# A nanobody interface with the Actinomyces TfoX N-terminal domain-containing protein

The target is the TfoX N-terminal domain-containing protein from Actinomyces.

Target sequence: MATTARTAERLARLLGPGARTRPMMGEYVLYWRDRVVGGLYDERLLLKDVAAVREAAPDAPLEEPYPGARPLRRLPLPDDEHSAGALVELLEAAWDQVPPPQRRCGKRDRGPRWSR

Starting nanobody, numbered sequentially: EVQLQASGGGLVQAGGSLRLSCAASGSISKYNGHAWYRQSPGKERELVAKSVNGVTFYADSVKGRFTISNDAAKNTVDLQMNSLKPEDTAVYYCNAVKLYRTDDFDDFEDVWGQGTQVTVSS

None of these binders has been made or assayed, so all structures and binding effects are predictions.

## CDR2 and the CDR3 residues near target M24

The first candidate changes F to E at position 57 in CDR2, plus L to F at position 99 and F to P at position 105 in CDR3. F57 rests on target M1 and A2, and L99 on target M24, M25 and Y66. F105 lies against target K48 and Y66, hydrogen bonding to K48 through its backbone.

The calculation favors this trio, which becomes the reference. In an adjusted pose, E57 only grazes M1, F99 keeps the leucine's partners, and P105 nestles against target P65, Y66 and L72. Binder D106 gains a salt bridge to K48. A compact, rigid proline may suit this nonpolar patch, but no substitution can be credited alone.

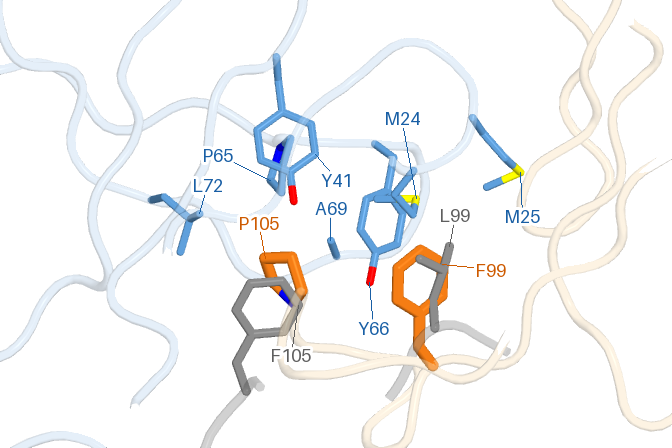
F to P at 105 and L to F at 99 near target M24, M25, P65 and Y66, with old side chains gray, new ones orange and target residues blue. Each close-up shows one of several predicted models, with close polar atoms joined by dashes; the text follows the consensus of the predictions, so the two can differ.

Next comes F to I at position 108. The phenylalanine covers target R22, M24 and V29, and its backbone hydrogen bonds to R22.

The modelled interaction gets weaker. I108 still reaches M24 and V29 but loses R22, and the binder repositions. A branched side chain probably cannot span this surface as a flat ring does.

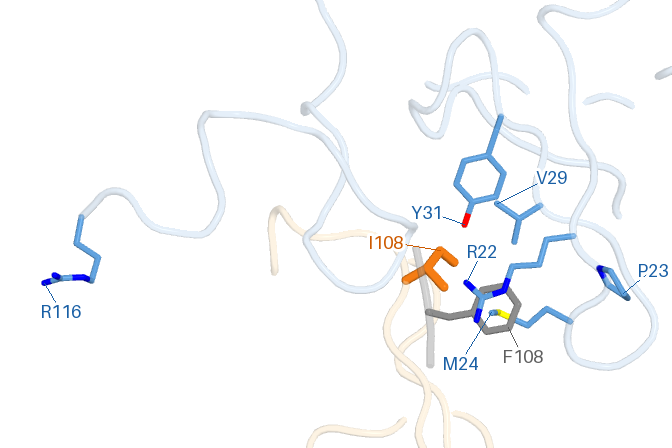
F to I at 108, with target R22, M24 and V29.

In CDR2, a candidate takes V to Y at position 55, where the valine contacts target P67.

Predicted affinity is essentially unchanged, and the reference stays. Y55 finds target R113 as the binder reorients, while binder K50 loses its salt bridge to target E27. The gains and losses may simply cancel.

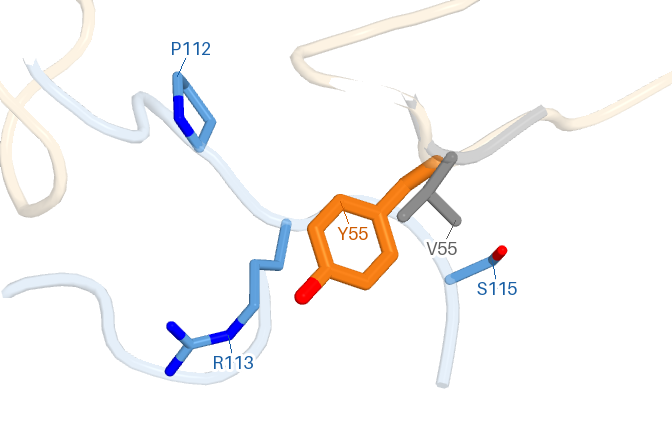
V to Y at 55, with target P112, R113 and S115.

Back at the ring covering target R22, M24 and V29, the substitution is F to Y at position 108.

This is expected to reduce affinity. Y108 contacts M24 and hydrogen bonds to R22, but gives up V29, and binder D107 loses its salt bridge to R22. Together with the isoleucine result, this suggests the site prefers a ring without a polar tip.

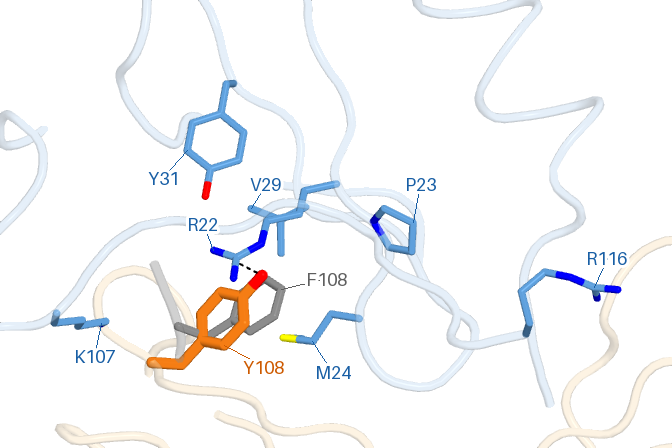
F to Y at 108, with target R22, M24, V29 and Y31.

Another candidate combines F to Y at position 99, D to Y at position 104 and F to Q at position 108. F99 touches target M24, M25 and Y66, the D104 backbone bonds to Y66, and F108 covers target R22, M24 and V29.

It is strongly disfavored by the calculation. Y99 keeps the same partners and Y104 lies against target K48, R70 and L72, but Q108 makes only glancing contacts. Given the single substitutions at 108, the missing ring is a likely contributor.

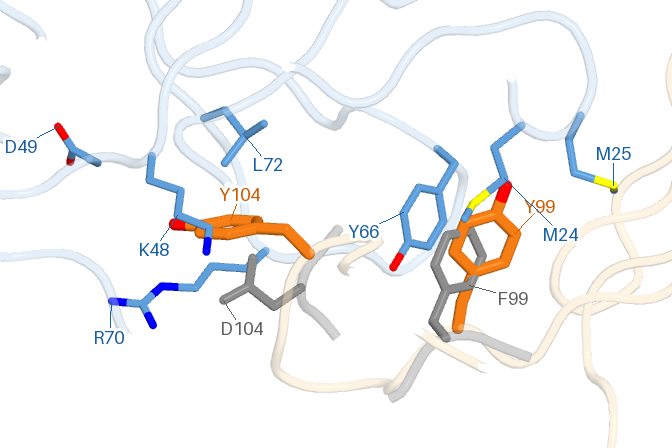
D to Y at 104 and F to Y at 99, with target M24, M25, K48, Y66 and R70.

## CDR1 and both sides of the CDR3 loop

Here the substitutions are G to Y at position 33 in CDR1, F to P at position 99 and D to G at position 106. G33 brushes target M25, F99 sits against target M24, M25 and Y66, and D106 pairs with target K48.

Predicted binding drops sharply. The binder settles differently, with Y33 reaching M25 and Y66, but P99 has no lasting contact and G106 cannot form a salt bridge. The new tyrosine apparently cannot make up for the lost nonpolar cover and altered loop.

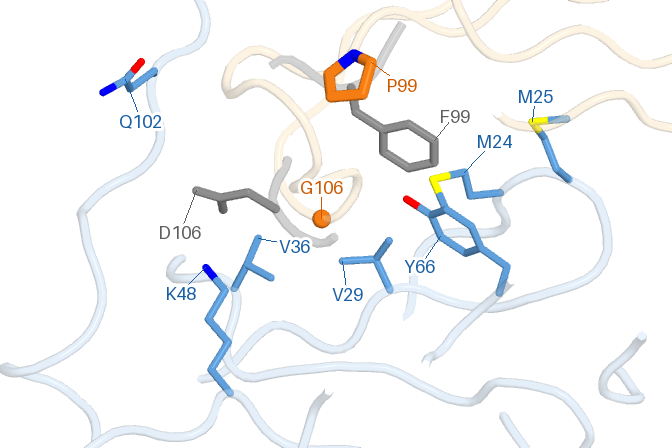
D to G at 106 and F to P at 99, with target M24, M25, K48 and Y66.

Near the end of CDR3, D to V at position 110 replaces an aspartate that forms a salt bridge with target R22.

The calculation disfavors it. V110 hardly meets the target, and binder D107 also loses its links to target R22 and Y31. The aspartate may both complement the arginine's charge and help hold its neighbors in place.

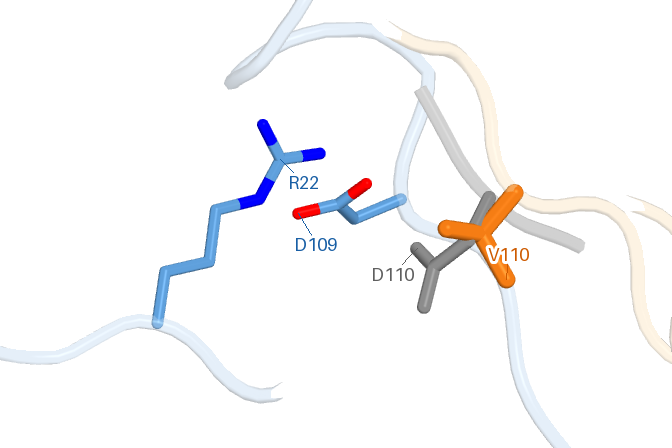
D to V at 110, with target R22 and D109.

The next candidate is Y to P at position 100, whose ring leans on target Q102.

The modelled interaction becomes much weaker. Although the P100 backbone hydrogen bonds to target Y66, the pose changes and binder P105 leaves target P65 and Y66. Proline restricts the backbone and may bend the loop unfavorably here.

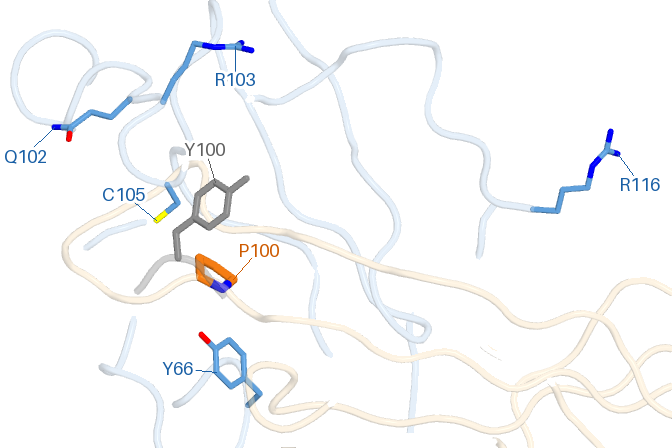
Y to P at 100, with target Y66, Q102 and R103.

Two residues along is T to G at position 102. The threonine only skims target Y66 and G68.

This is expected to enhance affinity, and the candidate becomes the reference. G102 has no persistent target contact, while binder framework residue L47 regains a contact with target M25. Direct contacts explain little; glycine may let the loop turn more comfortably.

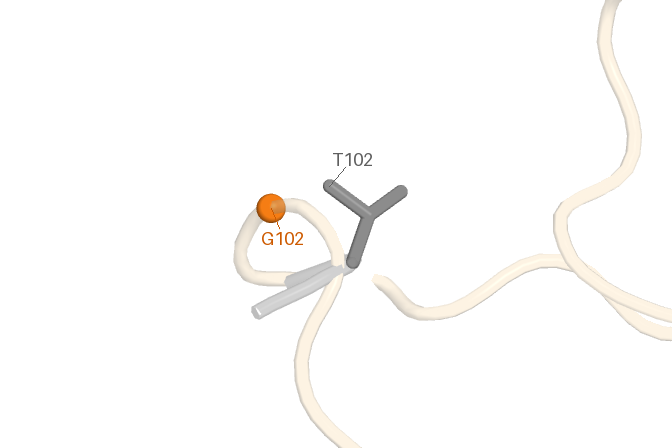
T to G at 102, with no target residue near enough to draw.

From there, a candidate joins G to R at position 33, Y to Q at position 100 and R to V at position 101. G33 is at the edge of target M25, Y100 contacts target Q102, and R101 lies along target P99 and Q102.

The calculation disfavors it heavily. No reliable bound arrangement emerges, so there are no new contacts to interpret and the cause is unresolved.

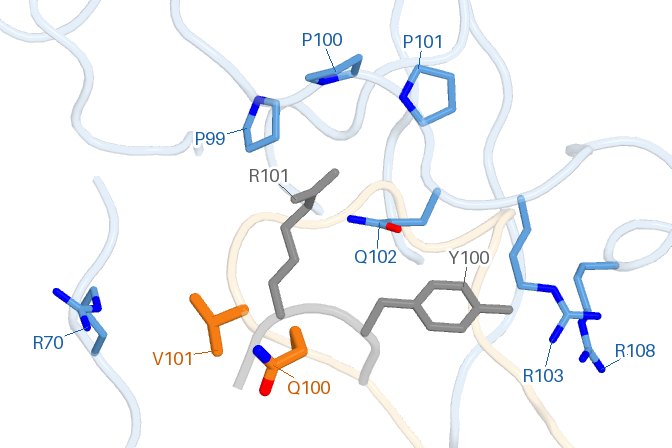
R to V at 101 and Y to Q at 100, overlaid on the reference pose near target P99 and Q102.

Y to P at position 100 returns, now with glycine at 102. The tyrosine still rests against target Q102.

Again the substitution is expected to reduce affinity, though less severely. The P100 backbone bonds to target Y66, and binder R101 loses target P99. The nearby glycine may absorb some of proline's strain.

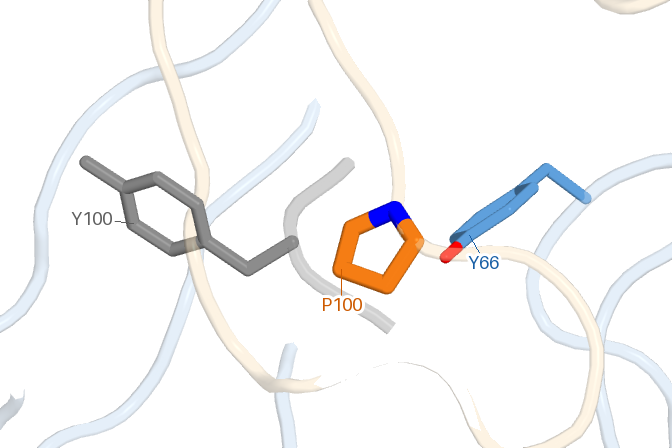
Y to P at 100, with target Y66.

## CDR2 at the target's N terminus

A to W at position 59 enlarges a side chain that has only slight contact with target M1.

The calculation is indifferent, so alanine stays. W59 reaches target A2, but binder Y37 loses its hydrogen bonds to the backbone of target M25 and G26. The added peripheral contact seems to be offset nearer the center.

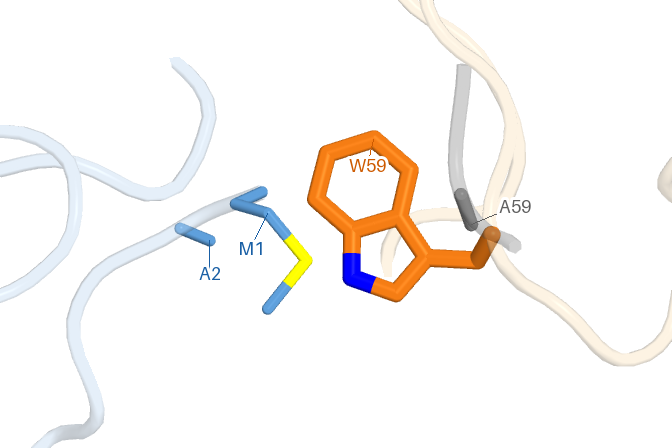
A to W at 59, with target M1 and A2.

## The CDR3 tip and its acidic neighbors

This candidate carries R to N at position 101, P to N at position 105 and E to Y at position 109. R101 contacts target P99 and Q102, P105 sits against target Y41, P65 and Y66, and E109 just reaches target R22.

The modelled interaction weakens. All the new side chains make only marginal contacts, and N105 leaves the proline's patch. A polar amide probably suits those rings poorly, though its effect is not isolated.

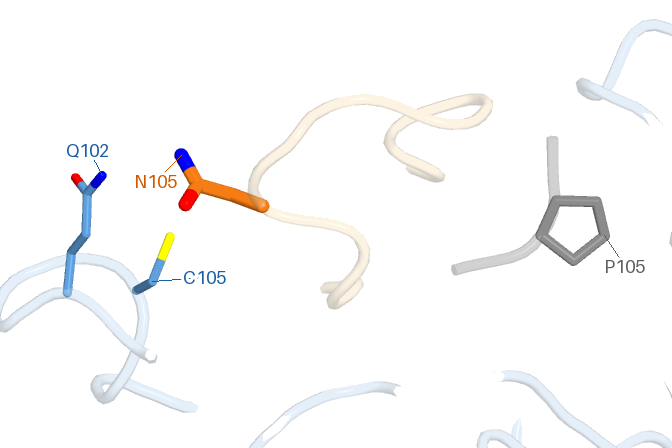
P to N at 105, with target Q102 and C105.

Next are P to I at position 105, D to M at position 107 and D to Y at position 110. P105 occupies the patch at target Y41, P65 and Y66. D107 forms a salt bridge with target R22 and a hydrogen bond with target Y31, while D110 only brushes R22 in this reference.

A large loss of affinity is predicted. The binder moves, I105 finds no stable partner, M107 touches target M24, and Y110 is peripheral. Stripping acids from beside R22 while replacing the proline plausibly unseats the loop.

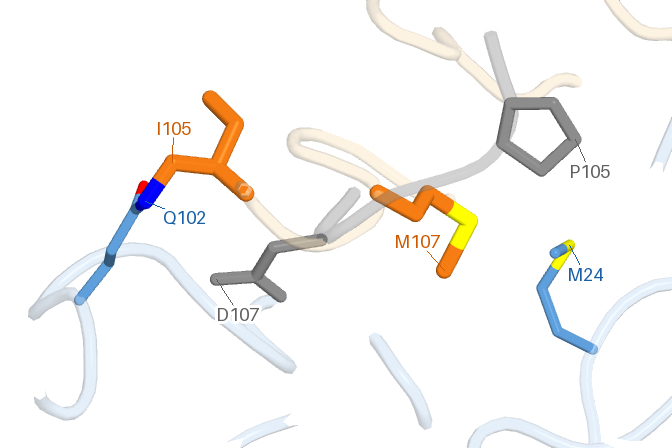
P to I at 105 and D to M at 107, with target M24 and Q102.

Another set is R to I at position 101, D to F at position 104 and D to E at position 107. R101 lies on target P99 and Q102, D104 now pairs with target R70, and D107 bridges target R22 and Y31.

This too is strongly disfavored by the calculation. In the altered pose all the replacements are largely detached. E107 keeps the charge yet loses R22 and Y31, hinting that length matters, although the other substitutions could be displacing it.

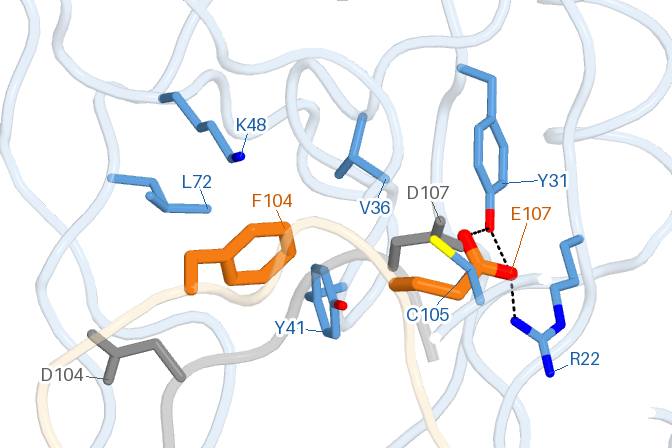
D to E at 107 and D to F at 104, with target R22, Y31 and K48.

## CDR2 beside target M25, and the CDR3 turn

One candidate makes V to I at position 52, K to R at position 98 and P to F at position 105. V52 touches target M25 and Y66, K98 has no regular partner, and P105 meets target Y41, P65 and Y66.

Predicted affinity falls. I52 keeps the valine's partners, R98 stays unengaged, and F105 contacts target M24, Y41, P65 and L72 but not Y66. Since the phenylalanine is well surrounded, proline's advantage, if any, may lie in shaping the loop.

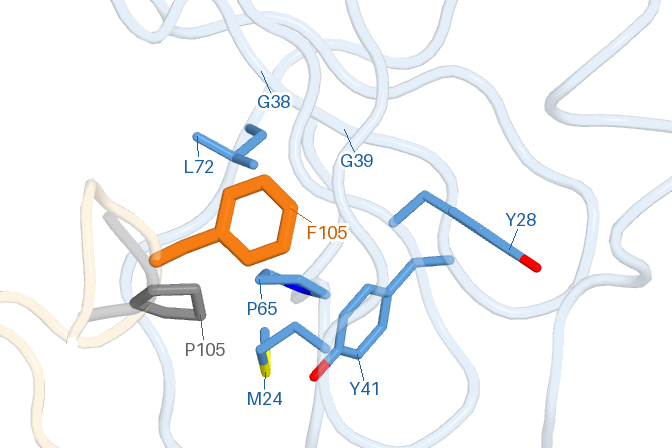
P to F at 105, with target M24, Y41, P65 and L72.

V to I at position 52 is then combined with Y to I at position 100 and D to G at position 104. V52 contacts target M25 and Y66, Y100 contacts target Q102, and D104 has a salt bridge and hydrogen bond to target R70.

The modelled interaction gets stronger, making this the reference. Both isoleucines keep their predecessors' partners, while G104 gives up R70 and merely skirts Y66. The contacts do not explain the gain. A snugger fit at 52 or a freer turn at 104 could contribute, but neither is isolated.

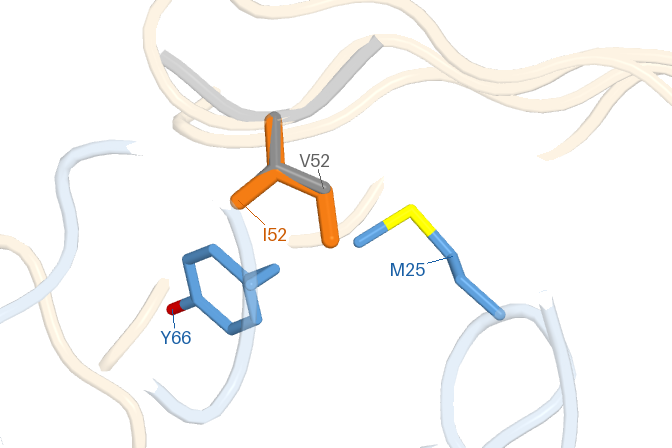
V to I at 52, with target M25 and Y66.

A further candidate has G to V at position 104, D to Q at position 106 and D to Y at position 107. G104 is near target Y66, D106 pairs with target K48, and D107 engages target R22, Y31 and V36.

It is expected to reduce affinity greatly. The binder rearranges, putting V104 on target L72, Q106 on target P99, and Y107 against target Q102 and R104. These contacts probably cannot replace the lost salt bridges.

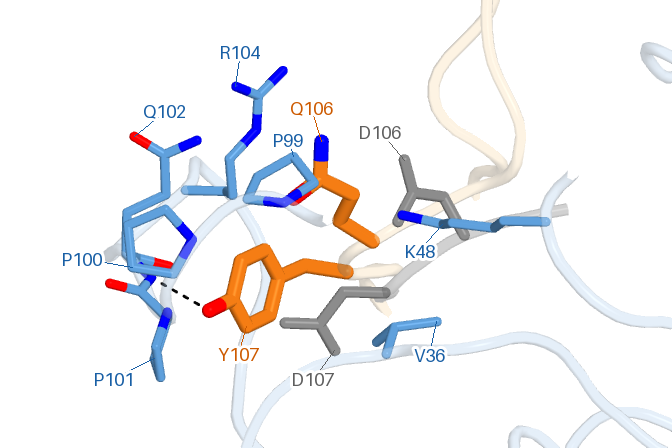
D to Y at 107 and D to Q at 106, with target V36, K48, P99 and Q102.

D to Y at position 103 replaces a residue in only faint contact with target Y66.

The modelled interaction holds about level, and the reference is kept. Y103 hydrogen bonds to Y66 through its backbone, suggesting the side chain matters little.

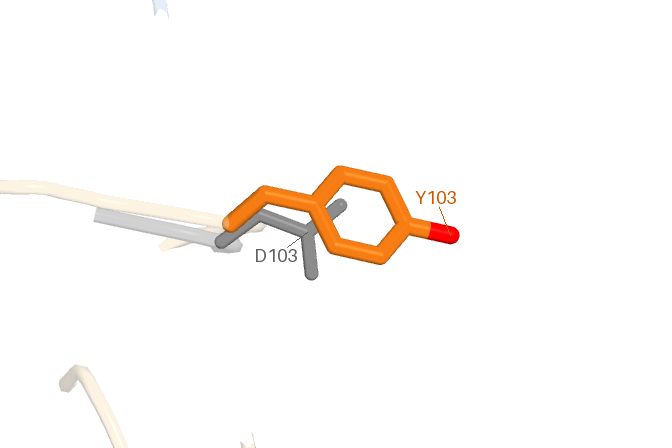
D to Y at 103, with no target residue close enough to show.

## What this target wants from a binder

The best design carries E57, F99, P105, G102, I52, I100 and G104. The calculation favors it by a wide margin over the start, with a confidently predicted interface.

Final sequence: EVQLQASGGGLVQAGGSLRLSCAASGSISKYNGHAWYRQSPGKERELVAKSINGVTEYADSVKGRFTISNDAAKNTVDLQMNSLKPEDTAVYYCNAVKFIRGDGPDDFEDVWGQGTQVTVSS

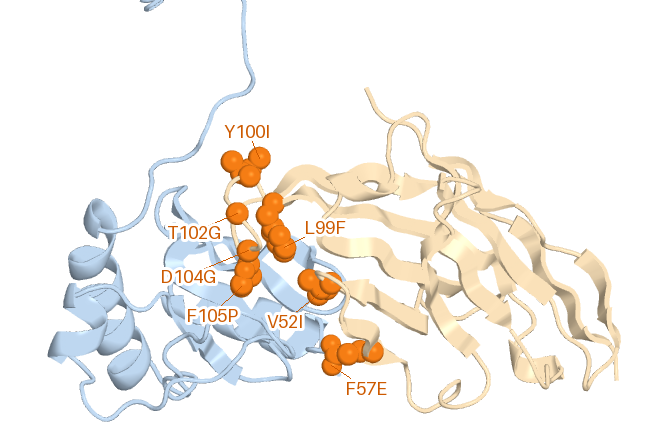
The whole final complex, with the target pale blue, the binder pale orange and substituted side chains as orange spheres.

The predictions favor nonpolar cover for target M24 and M25, supplied by binder A35, L47, I52, V97, F99 and F108, with binder K50 pairing with target E27 alongside. The evidence is clearest at 108, where phenylalanine outperforms both isoleucine and tyrosine.

They also favor aspartates facing the target's positive charges: binder D106 at target K48, D107 at target R22 and Y31, and D110 at R22. Only D110 is tested alone, but every candidate replacing D106 or D107 fares far worse. The salt bridge from position 104 to target R70 appears dispensable.

For the loop, the predictions favor proline at 105 against target Y41, P65 and Y66, glycine at 102, and possibly glycine at 104. They argue against proline at 100, removing the acids at 106, 107 and 110, or replacing F108. Large aromatics at 55, 59 or 103 bring no predicted benefit.